# Side-chain changes in a minibinder designed against a SnoaL-like protein

Target, a SnoaL-like protein from Solirubrobacter (possibly a single domain of it): MTNDRVAVATLIARLYELLDEQRFDELDSVYADDAVLRFPNGELRGLTEVTAKARARAEQYPRMQHLNTDLRVEVDGDRAHGRSNHLAIHFEASGKRYDAGLVHHFEAARTAVGWRLVRVTGDLVWST

Starting binder, 89 residues: GEEELKRLQKQVQENNEEVMALGREYIARYKANKAKATEEEKAEYKRLKEDEKDVLVAAFKLNLTEEQLREIIERQERLRKRLKEALKR

Backbone model:
Amino acid sequence: MTNDRVAVATLIARLYELLDEQRFDELDSVYADDAVLRFPNGELRGLTEVTAKARARAEQYPRMQHLNTDLRVEVDGDRAHGRSNHLAIHFEASGKRYDAGLVHHFEAARTAVGWRLVRVTGDLVWST
Amino acid sequence: GEEELKRLQKQVQENNEEVMALGREYIARYKANKAKATEEEKAEYKRLKEDEKDVLVAAFKLNLTEEQLREIIERQERLRKRLKEALKR
């Protein structure tokens, strides 16, 4: 068993692995049922809305890659906070790109089945 | 031009938030009454949930044209009306 900081960092890495590999039916392994995502174009509440957004990206951009760097995680009991630089790379079927650089903030909570993300906020820094 | 595109994007975002709020309310009501749901009510729930999913997927796409945004707005308005009708019962 890794320590809590490593467990939360692994959870965050798994999120983007699932998104990049389009494993949307496994998103409940990283998100709480009532997770809240806040990004420049709106707020999403719960797995239904979060999964719909992920599927929309995959329909629009068949190839994607999400990179997190400079991840910092602090654990306080059954809660954790993370912050990363985030680079989202998207290719349309035509090969045209759309890229965005953001700062992501994560909140995680320990549940009966392990750590889950309860909040993700993205603050846009740049996009193409 | 650019001003009209931003206006349509904002409208889609606002409509999407309203549709999502109504959808959450409808789902909560259905779940609270699931044990008593008729087969017709279960089928209606499935159709509405699928339609909501399709509208949300469309509304979440990036870099949409003005034409695409206008089409989404029409779909959002129809879904909003259906959700409000379902919630009135």
């Amino acid at each position: 068993m890794t320590n809590d900081r490593v467990a939360v960092a692994t959870l965050i890495a798994r999120l983007y692995e699932l998104l990049d590999e389009q494993r949307f039916d496994e998103l409940d392994s990283v998100y709480a049922d009532d997770a809240v995502l806040r990004f420049p174009n709106g707020e999403l509440r719960g797995l239904t809305e979060v999964t719909a957004k992920a599927r929309a990206r995959a329909e629009q951009y068949p190839r994607m890659q999400h990179l997190n760097t400079d991840l910092r995680v602090e654990v306080d009991g059954d809660r954790a906070h993370g912050r990363s630089n985030h680079l989202a790379i998207h290719f349309e079927a035509s090969g045209k790109r759309y890229d965005a650089g953001l700062v992501h903030h994560f909140e995680a909570a320990r549940t009966a089945v392990g750590w889950r993300l309860v909040r993700v906020t993205g603050d846009l820094v740049w996009s193409t | 031009g650019e001003e009209e595109l931003k206006r349509l994007q904002k409208q889609v975002q606002e409509n999407n938030e309203e549709v999502m709020a109504l959808g959450r309310e409808y789902i909560a009501r259905y779940k609270a009454n699931k044990a008593k749901a008729t087969e017709e009510e279960k089928a209606e729930y499935k159709r509405l949930k699928e339609d909501e999913k399709d509208v949300l997927v469309a509304a979440f796409k990036l870099n949409l044209t003005e034409e695409q945004l206008r089409e989404i707005i029409e779909r959002q308005e129809r879904l909003r009306k259906r959700l409000k009708e379902a919630l009135k019962r």

The site comprised the target's helical residues Thr48, Glu49, Ala52, Lys53, Arg55, Ala56, Glu59 and Gln60, strand residues Glu43, Leu44 and Arg45, and loop residue Asp33. All structures and outcomes described here were computed, and none was measured experimentally.

Every change was made in the binder, on the best design so far, which also served as the reference. The starting binder could not be placed reliably on the target.

## 1. Arg24→Leu and Phe60→Trp

Arg24 in helix 1 became Leu and Phe60 in helix 2 became Trp; neither had assignable contacts. The mutant was classified as affinity-reducing in the prediction. Its position remained uncertain, leaving no structural explanation.

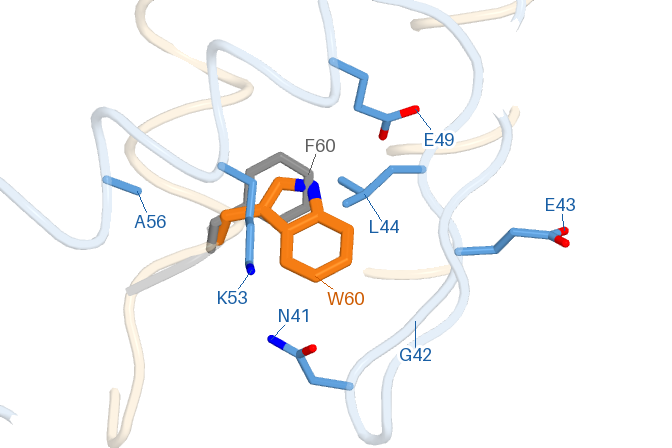
Phe60→Trp near target Leu44, Glu49, Lys53 and Ala56, with the old side chain gray, the new one orange and target residues blue. These views use one predicted model apiece and draw its polar contacts as dashes; the description keeps to bonds found in a majority of the models.

## 2. Leu62→Phe

Loop residue Leu62, with no established partner, was replaced by aromatic Phe. Predicted affinity decreased. The larger side chain brought no defined binding mode, and the cause was unclear.

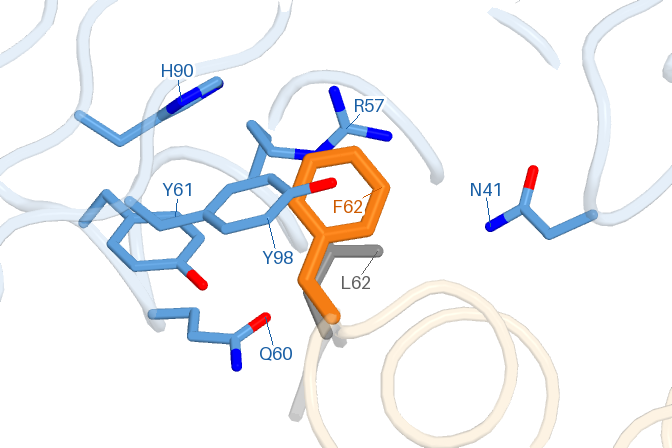
Leu62→Phe with target Arg57, Gln60, Tyr61 and Tyr98.

## 3. Leu56→Asp and Phe60→Gly

These hydrophobic helix 2 residues, whose contacts were undetermined, became Asp and Gly. The modelled complex was weaker and still poorly defined. Both replacements tend to destabilize helices, which may have contributed.

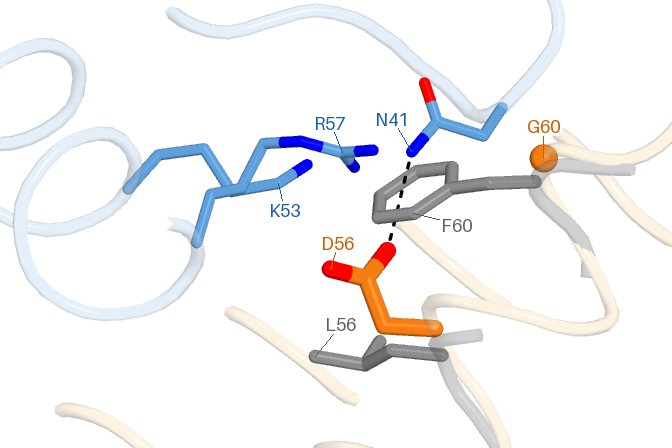
Leu56→Asp and Phe60→Gly with target Asn41, Lys53 and Arg57, the old binder laid onto the new pose.

## 4. Leu56→Gly and Val57→Glu

Neighbors Leu56 and Val57 in helix 2, neither with known contacts, became Gly and Glu. The predicted classification was affinity-reducing. No dependable arrangement emerged, so the loss of nonpolar surface was only a possible cause.

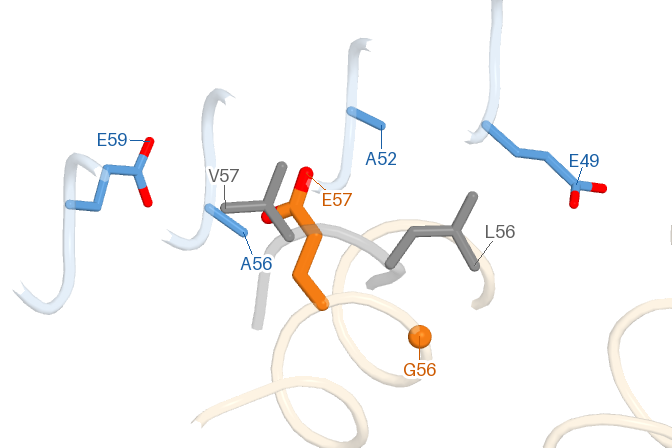
Leu56→Gly and Val57→Glu with target Glu49, Ala52, Ala56 and Glu59.

## 5. Met20→Glu, Lys61→Gln and Leu62→Phe

Met20 in helix 1 became Glu, while loop residues Lys61 and Leu62 became Gln and Phe; none had established partners. Computed affinity fell, and placement stayed unresolved. Leu62→Phe had been unfavorable alone, but the other effects could not be separated.

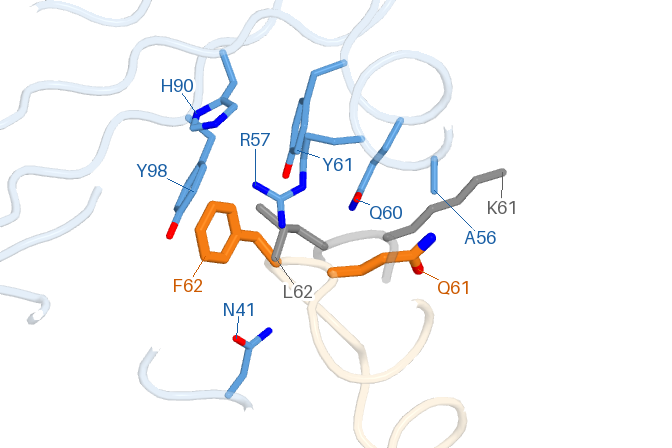
Lys61→Gln and Leu62→Phe with target Arg57, Gln60 and Tyr61.

## 6. Lys61→Tyr

Lys61 in the loop, again without assignable contacts, was exchanged for Tyr. The complex was predicted to be weaker. No reliable contacts were available to explain this, and the starting sequence remained the best design so far.

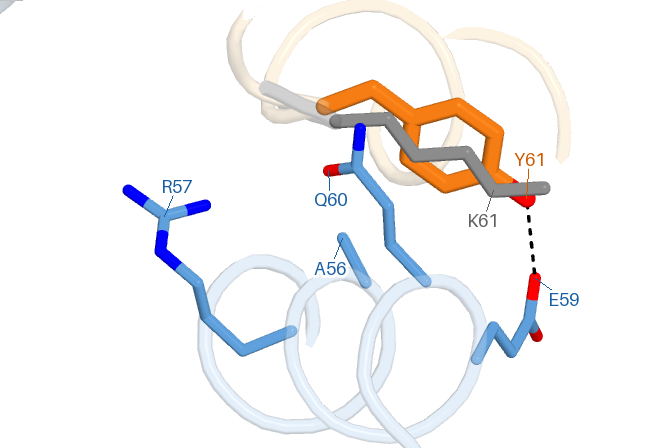
Lys61→Tyr with target Ala56, Arg57, Glu59 and Gln60.

## 7. Gln13→Tyr and Lys53→Ile

Gln13 in helix 1 became Tyr and Lys53 in helix 2 became Ile; neither had a defined partner. The prediction classified the mutant as strongly affinity-enhancing, and both changes were carried forward.

The binder now occupied a well-defined position, with Tyr13 against target Asn41 and Gly42, and Ile53 against target Glu49. Replacing flexible polar side chains with an aromatic ring and a branched hydrocarbon plausibly supplied better packing surfaces, although neither change could be credited individually.

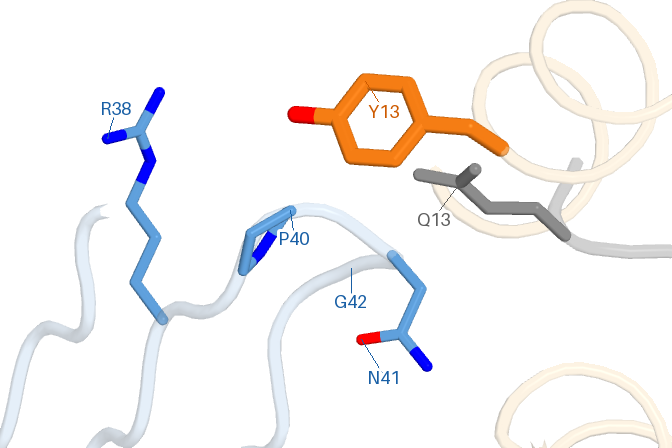
Gln13→Tyr with target Arg38, Pro40, Asn41 and Gly42.

## 8. Leu56→Lys and Asn63→Trp

Leu56 in helix 2, which rested on target Leu44 and Glu49, became Lys. Loop residue Asn63, which hydrogen-bonded to target Tyr61 and touched target Tyr98, became Trp. Predicted affinity decreased sharply, and the binder could no longer be placed reliably. A charge in the hydrophobic contact, the replacement of a small hydrogen-bonding side chain with a bulky ring, or both may have been responsible.

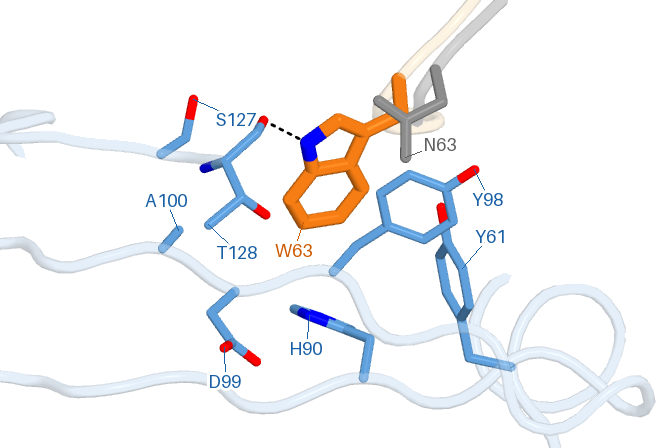
Asn63→Trp with target Tyr61, His90 and Tyr98.

## 9. Lys61→Ala

Loop residue Lys61, which lay against target Gln60, was shortened to Ala. The modelled complex was tighter, and the change was retained.

Ala61 made no persistent contact. Elsewhere, binder Lys31 gained a salt bridge to target Asp33 and binder Phe60 reached target Ala56, while binder Leu62 traded its backbone hydrogen bond to target Gln60 for packing. A small side chain may have let the binder settle differently. The larger Gln and Tyr had not helped, although they were tried before there was a defined complex.

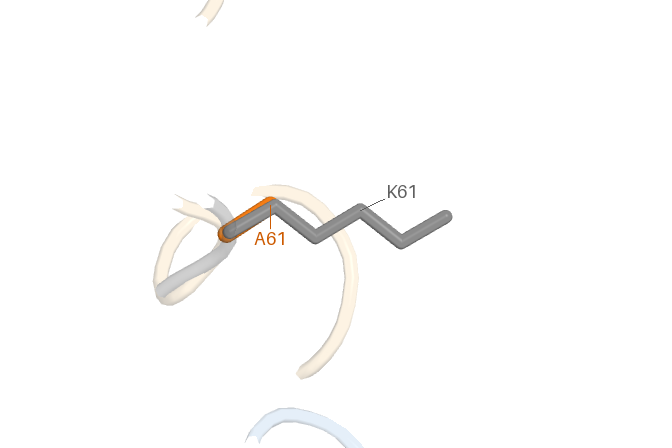
Lys61→Ala, the old binder laid onto the new pose, with no target residue near enough to draw.

## 10. Asp51→Leu, Glu52→Ile and Leu62→Lys

In helix 2, Asp51 had no lasting contact and Glu52 touched target Thr48; they became Leu and Ile. Loop residue Leu62, against target Gln60, became Lys. The predicted classification was affinity-enhancing, and all three changes were kept.

Leu51 remained out of steady contact, Ile52 and Lys62 kept their predecessors' partners, and binder Ile27 newly met target Thr48. Less negative charge and more nonpolar surface around that threonine may have helped, but no change was isolated.

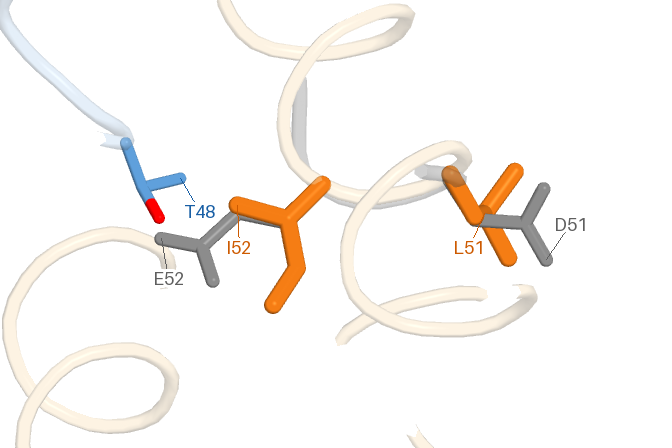
Asp51→Leu and Glu52→Ile with target Thr48.

## 11. Val57→Ile

Val57 in helix 2, nestled against target Ala52, Arg55 and Ala56, was enlarged to Ile. Computed affinity decreased. Ile57 kept these partners, but binder Ile52 lost target Thr48 and binder Ile53 lost target Arg55. The extra methylene probably disturbed a close fit between the helices.

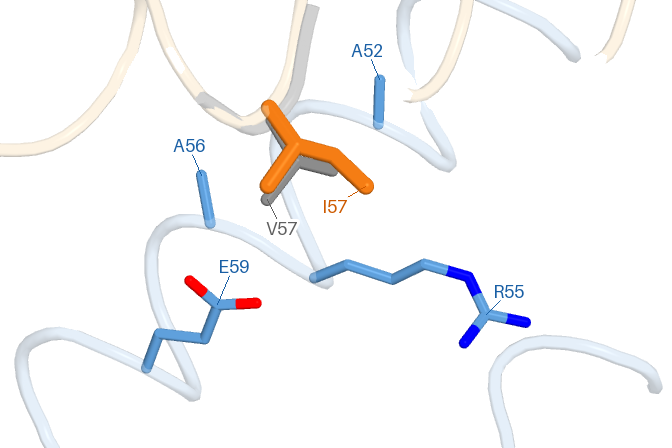
Val57→Ile with target Ala52, Arg55, Ala56 and Glu59.

## 12. Phe60→Glu

Phe60 in helix 2, which covered target Ala52, Lys53 and Ala56, became Glu. The complex was predicted to be weaker.

Glu60 formed a salt bridge with target Lys53 and still touched target Ala56, and binder Ile53 gained target Thr51. However, packing was lost at target Ala52, from binder Met20 and Leu56 to target Glu49, and from binder Val57 to target Arg55. The ion pair apparently could not replace the ring's broad nonpolar contact.

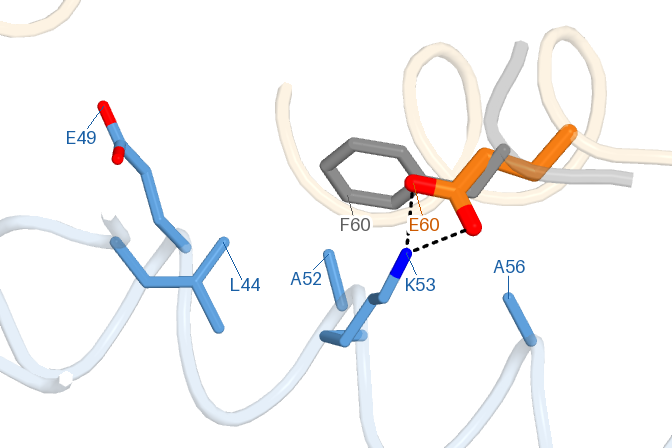
Phe60→Glu with target Glu49, Ala52, Lys53 and Ala56.

## 13. Ile53→His, Val57→Ala and Phe60→Ser

These helix 2 residues together covered target Ala52, Lys53, Arg55 and Ala56; they became His, Ala and Ser, respectively. The mutant was classified as strongly affinity-reducing in the prediction, and its placement became uncertain. Making this face smaller and more polar probably removed its main packing surface, though the individual costs were unknown.

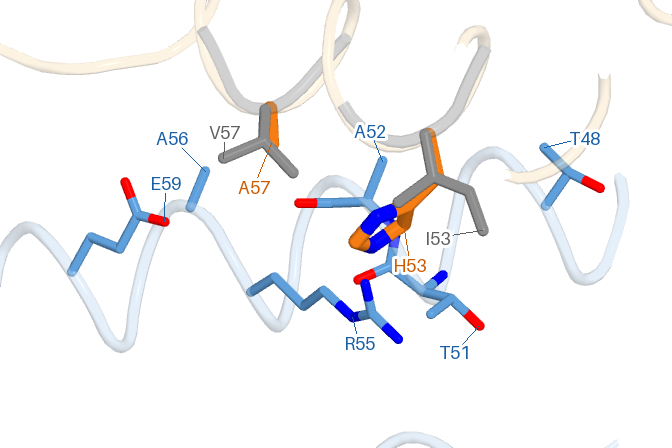
Ile53→His and Val57→Ala with target Ala52, Arg55 and Ala56, the variant laid onto the earlier design's pose.

## 14. Arg24→Asn and Ile53→Asn

Arg24 in helix 1 formed a salt bridge with target Glu49 and lay against target Arg45 despite their like charges. Ile53 in helix 2 contacted target Ala52 and Arg55. Both became Asn. Predicted affinity fell steeply, and no reliable complex remained. Short, neutral Asn presumably reproduced neither the ion pair nor the hydrophobic contact.

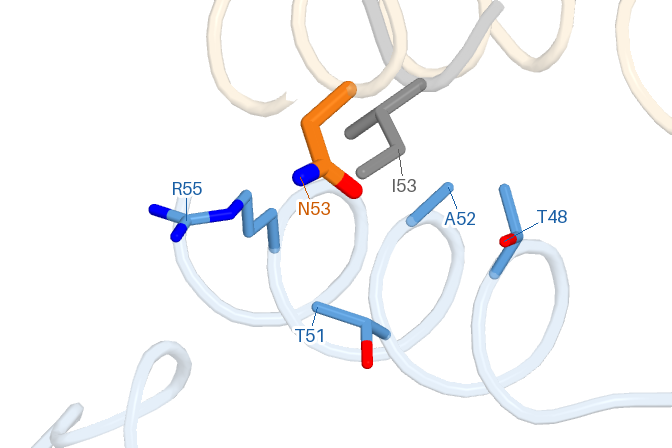
Ile53→Asn with target Thr48, Thr51, Ala52 and Arg55.

## 15. Arg24→Gln and Lys49→Arg

Arg24 in helix 1, paired with target Glu49 and adjoining target Arg45, became Gln. Lys49 in helix 2, which only grazed target Thr48, became Arg. The modelled complex was much weaker and lost its defined geometry. Because the second change was conservative and peripheral, loss of the Arg24 salt bridge was the likelier cause, although Arg24 was never changed alone.

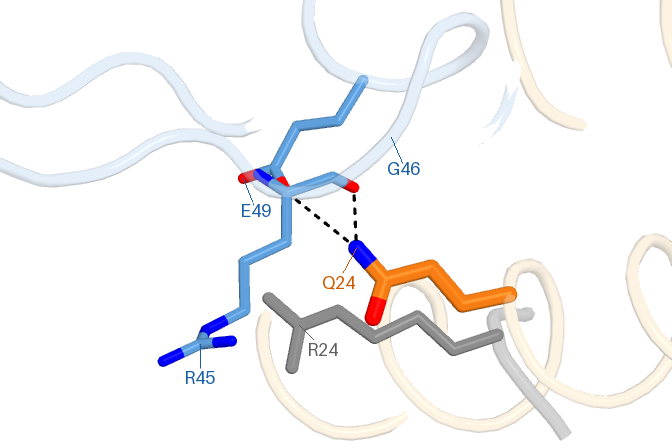
Arg24→Gln with target Arg45, Gly46 and Glu49.

## 16. Met20→Arg

Met20 in helix 1, which rested on target Glu49, became Arg. The predicted classification was affinity-enhancing, and the change was retained.

Arg20 preserved that packing while adding a salt bridge to target Glu49 and a hydrogen bond to the backbone of target Glu43. Its long aliphatic stem probably stood in for methionine, while its charged tip complemented the acidic partner.

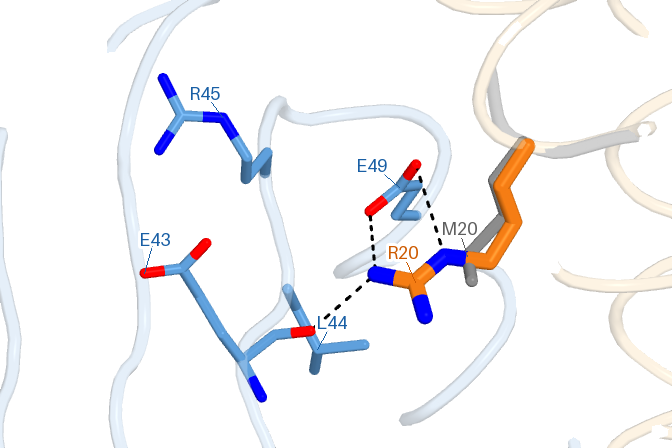
Met20→Arg with target Glu43, Leu44, Arg45 and Glu49.

## The resulting design and the target's preferences

Design 16 was the best overall, with a confidently modelled interface and far better predicted binding than the start. It carried Gln13→Tyr, Met20→Arg, Asp51→Leu, Glu52→Ile, Lys53→Ile, Lys61→Ala and Leu62→Lys.

Final binder: GEEELKRLQKQVYENNEEVRALGREYIARYKANKAKATEEEKAEYKRLKELIIDVLVAAFAKNLTEEQLREIIERQERLRKRLKEALKR

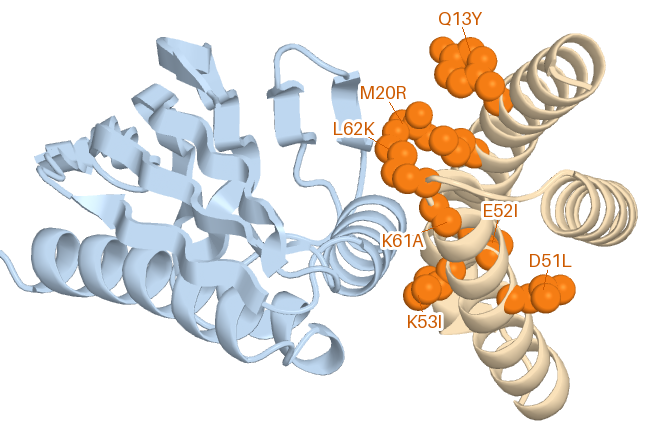
The final complex, with the target pale blue, the binder pale orange and side chains that differ from the start as orange spheres.

The predictions favored a nonpolar helix 2 face, formed by binder Ile53, Leu56, Val57 and Phe60, against the target helix from Thr48 to Ala56, centered on Ala52. On helix 1, they favored long, positive side chains, with Arg20 and Arg24 both pairing with target Glu49. Binder Ile27 on target Thr48, Lys31 on target Asp33 and Lys62 on target Gln60 completed the interface, and a small residue was preferred at binder position 61. Tyr13 and Ile52 arrived with gains but were not among the final contacts.

The predictions disfavored enlarging binder Val57 to Ile and trading Phe60 for a salt bridge. On the less direct evidence of combined changes, they also argued against removing the charge of Arg24 or placing polar or very small residues on the helix 2 face.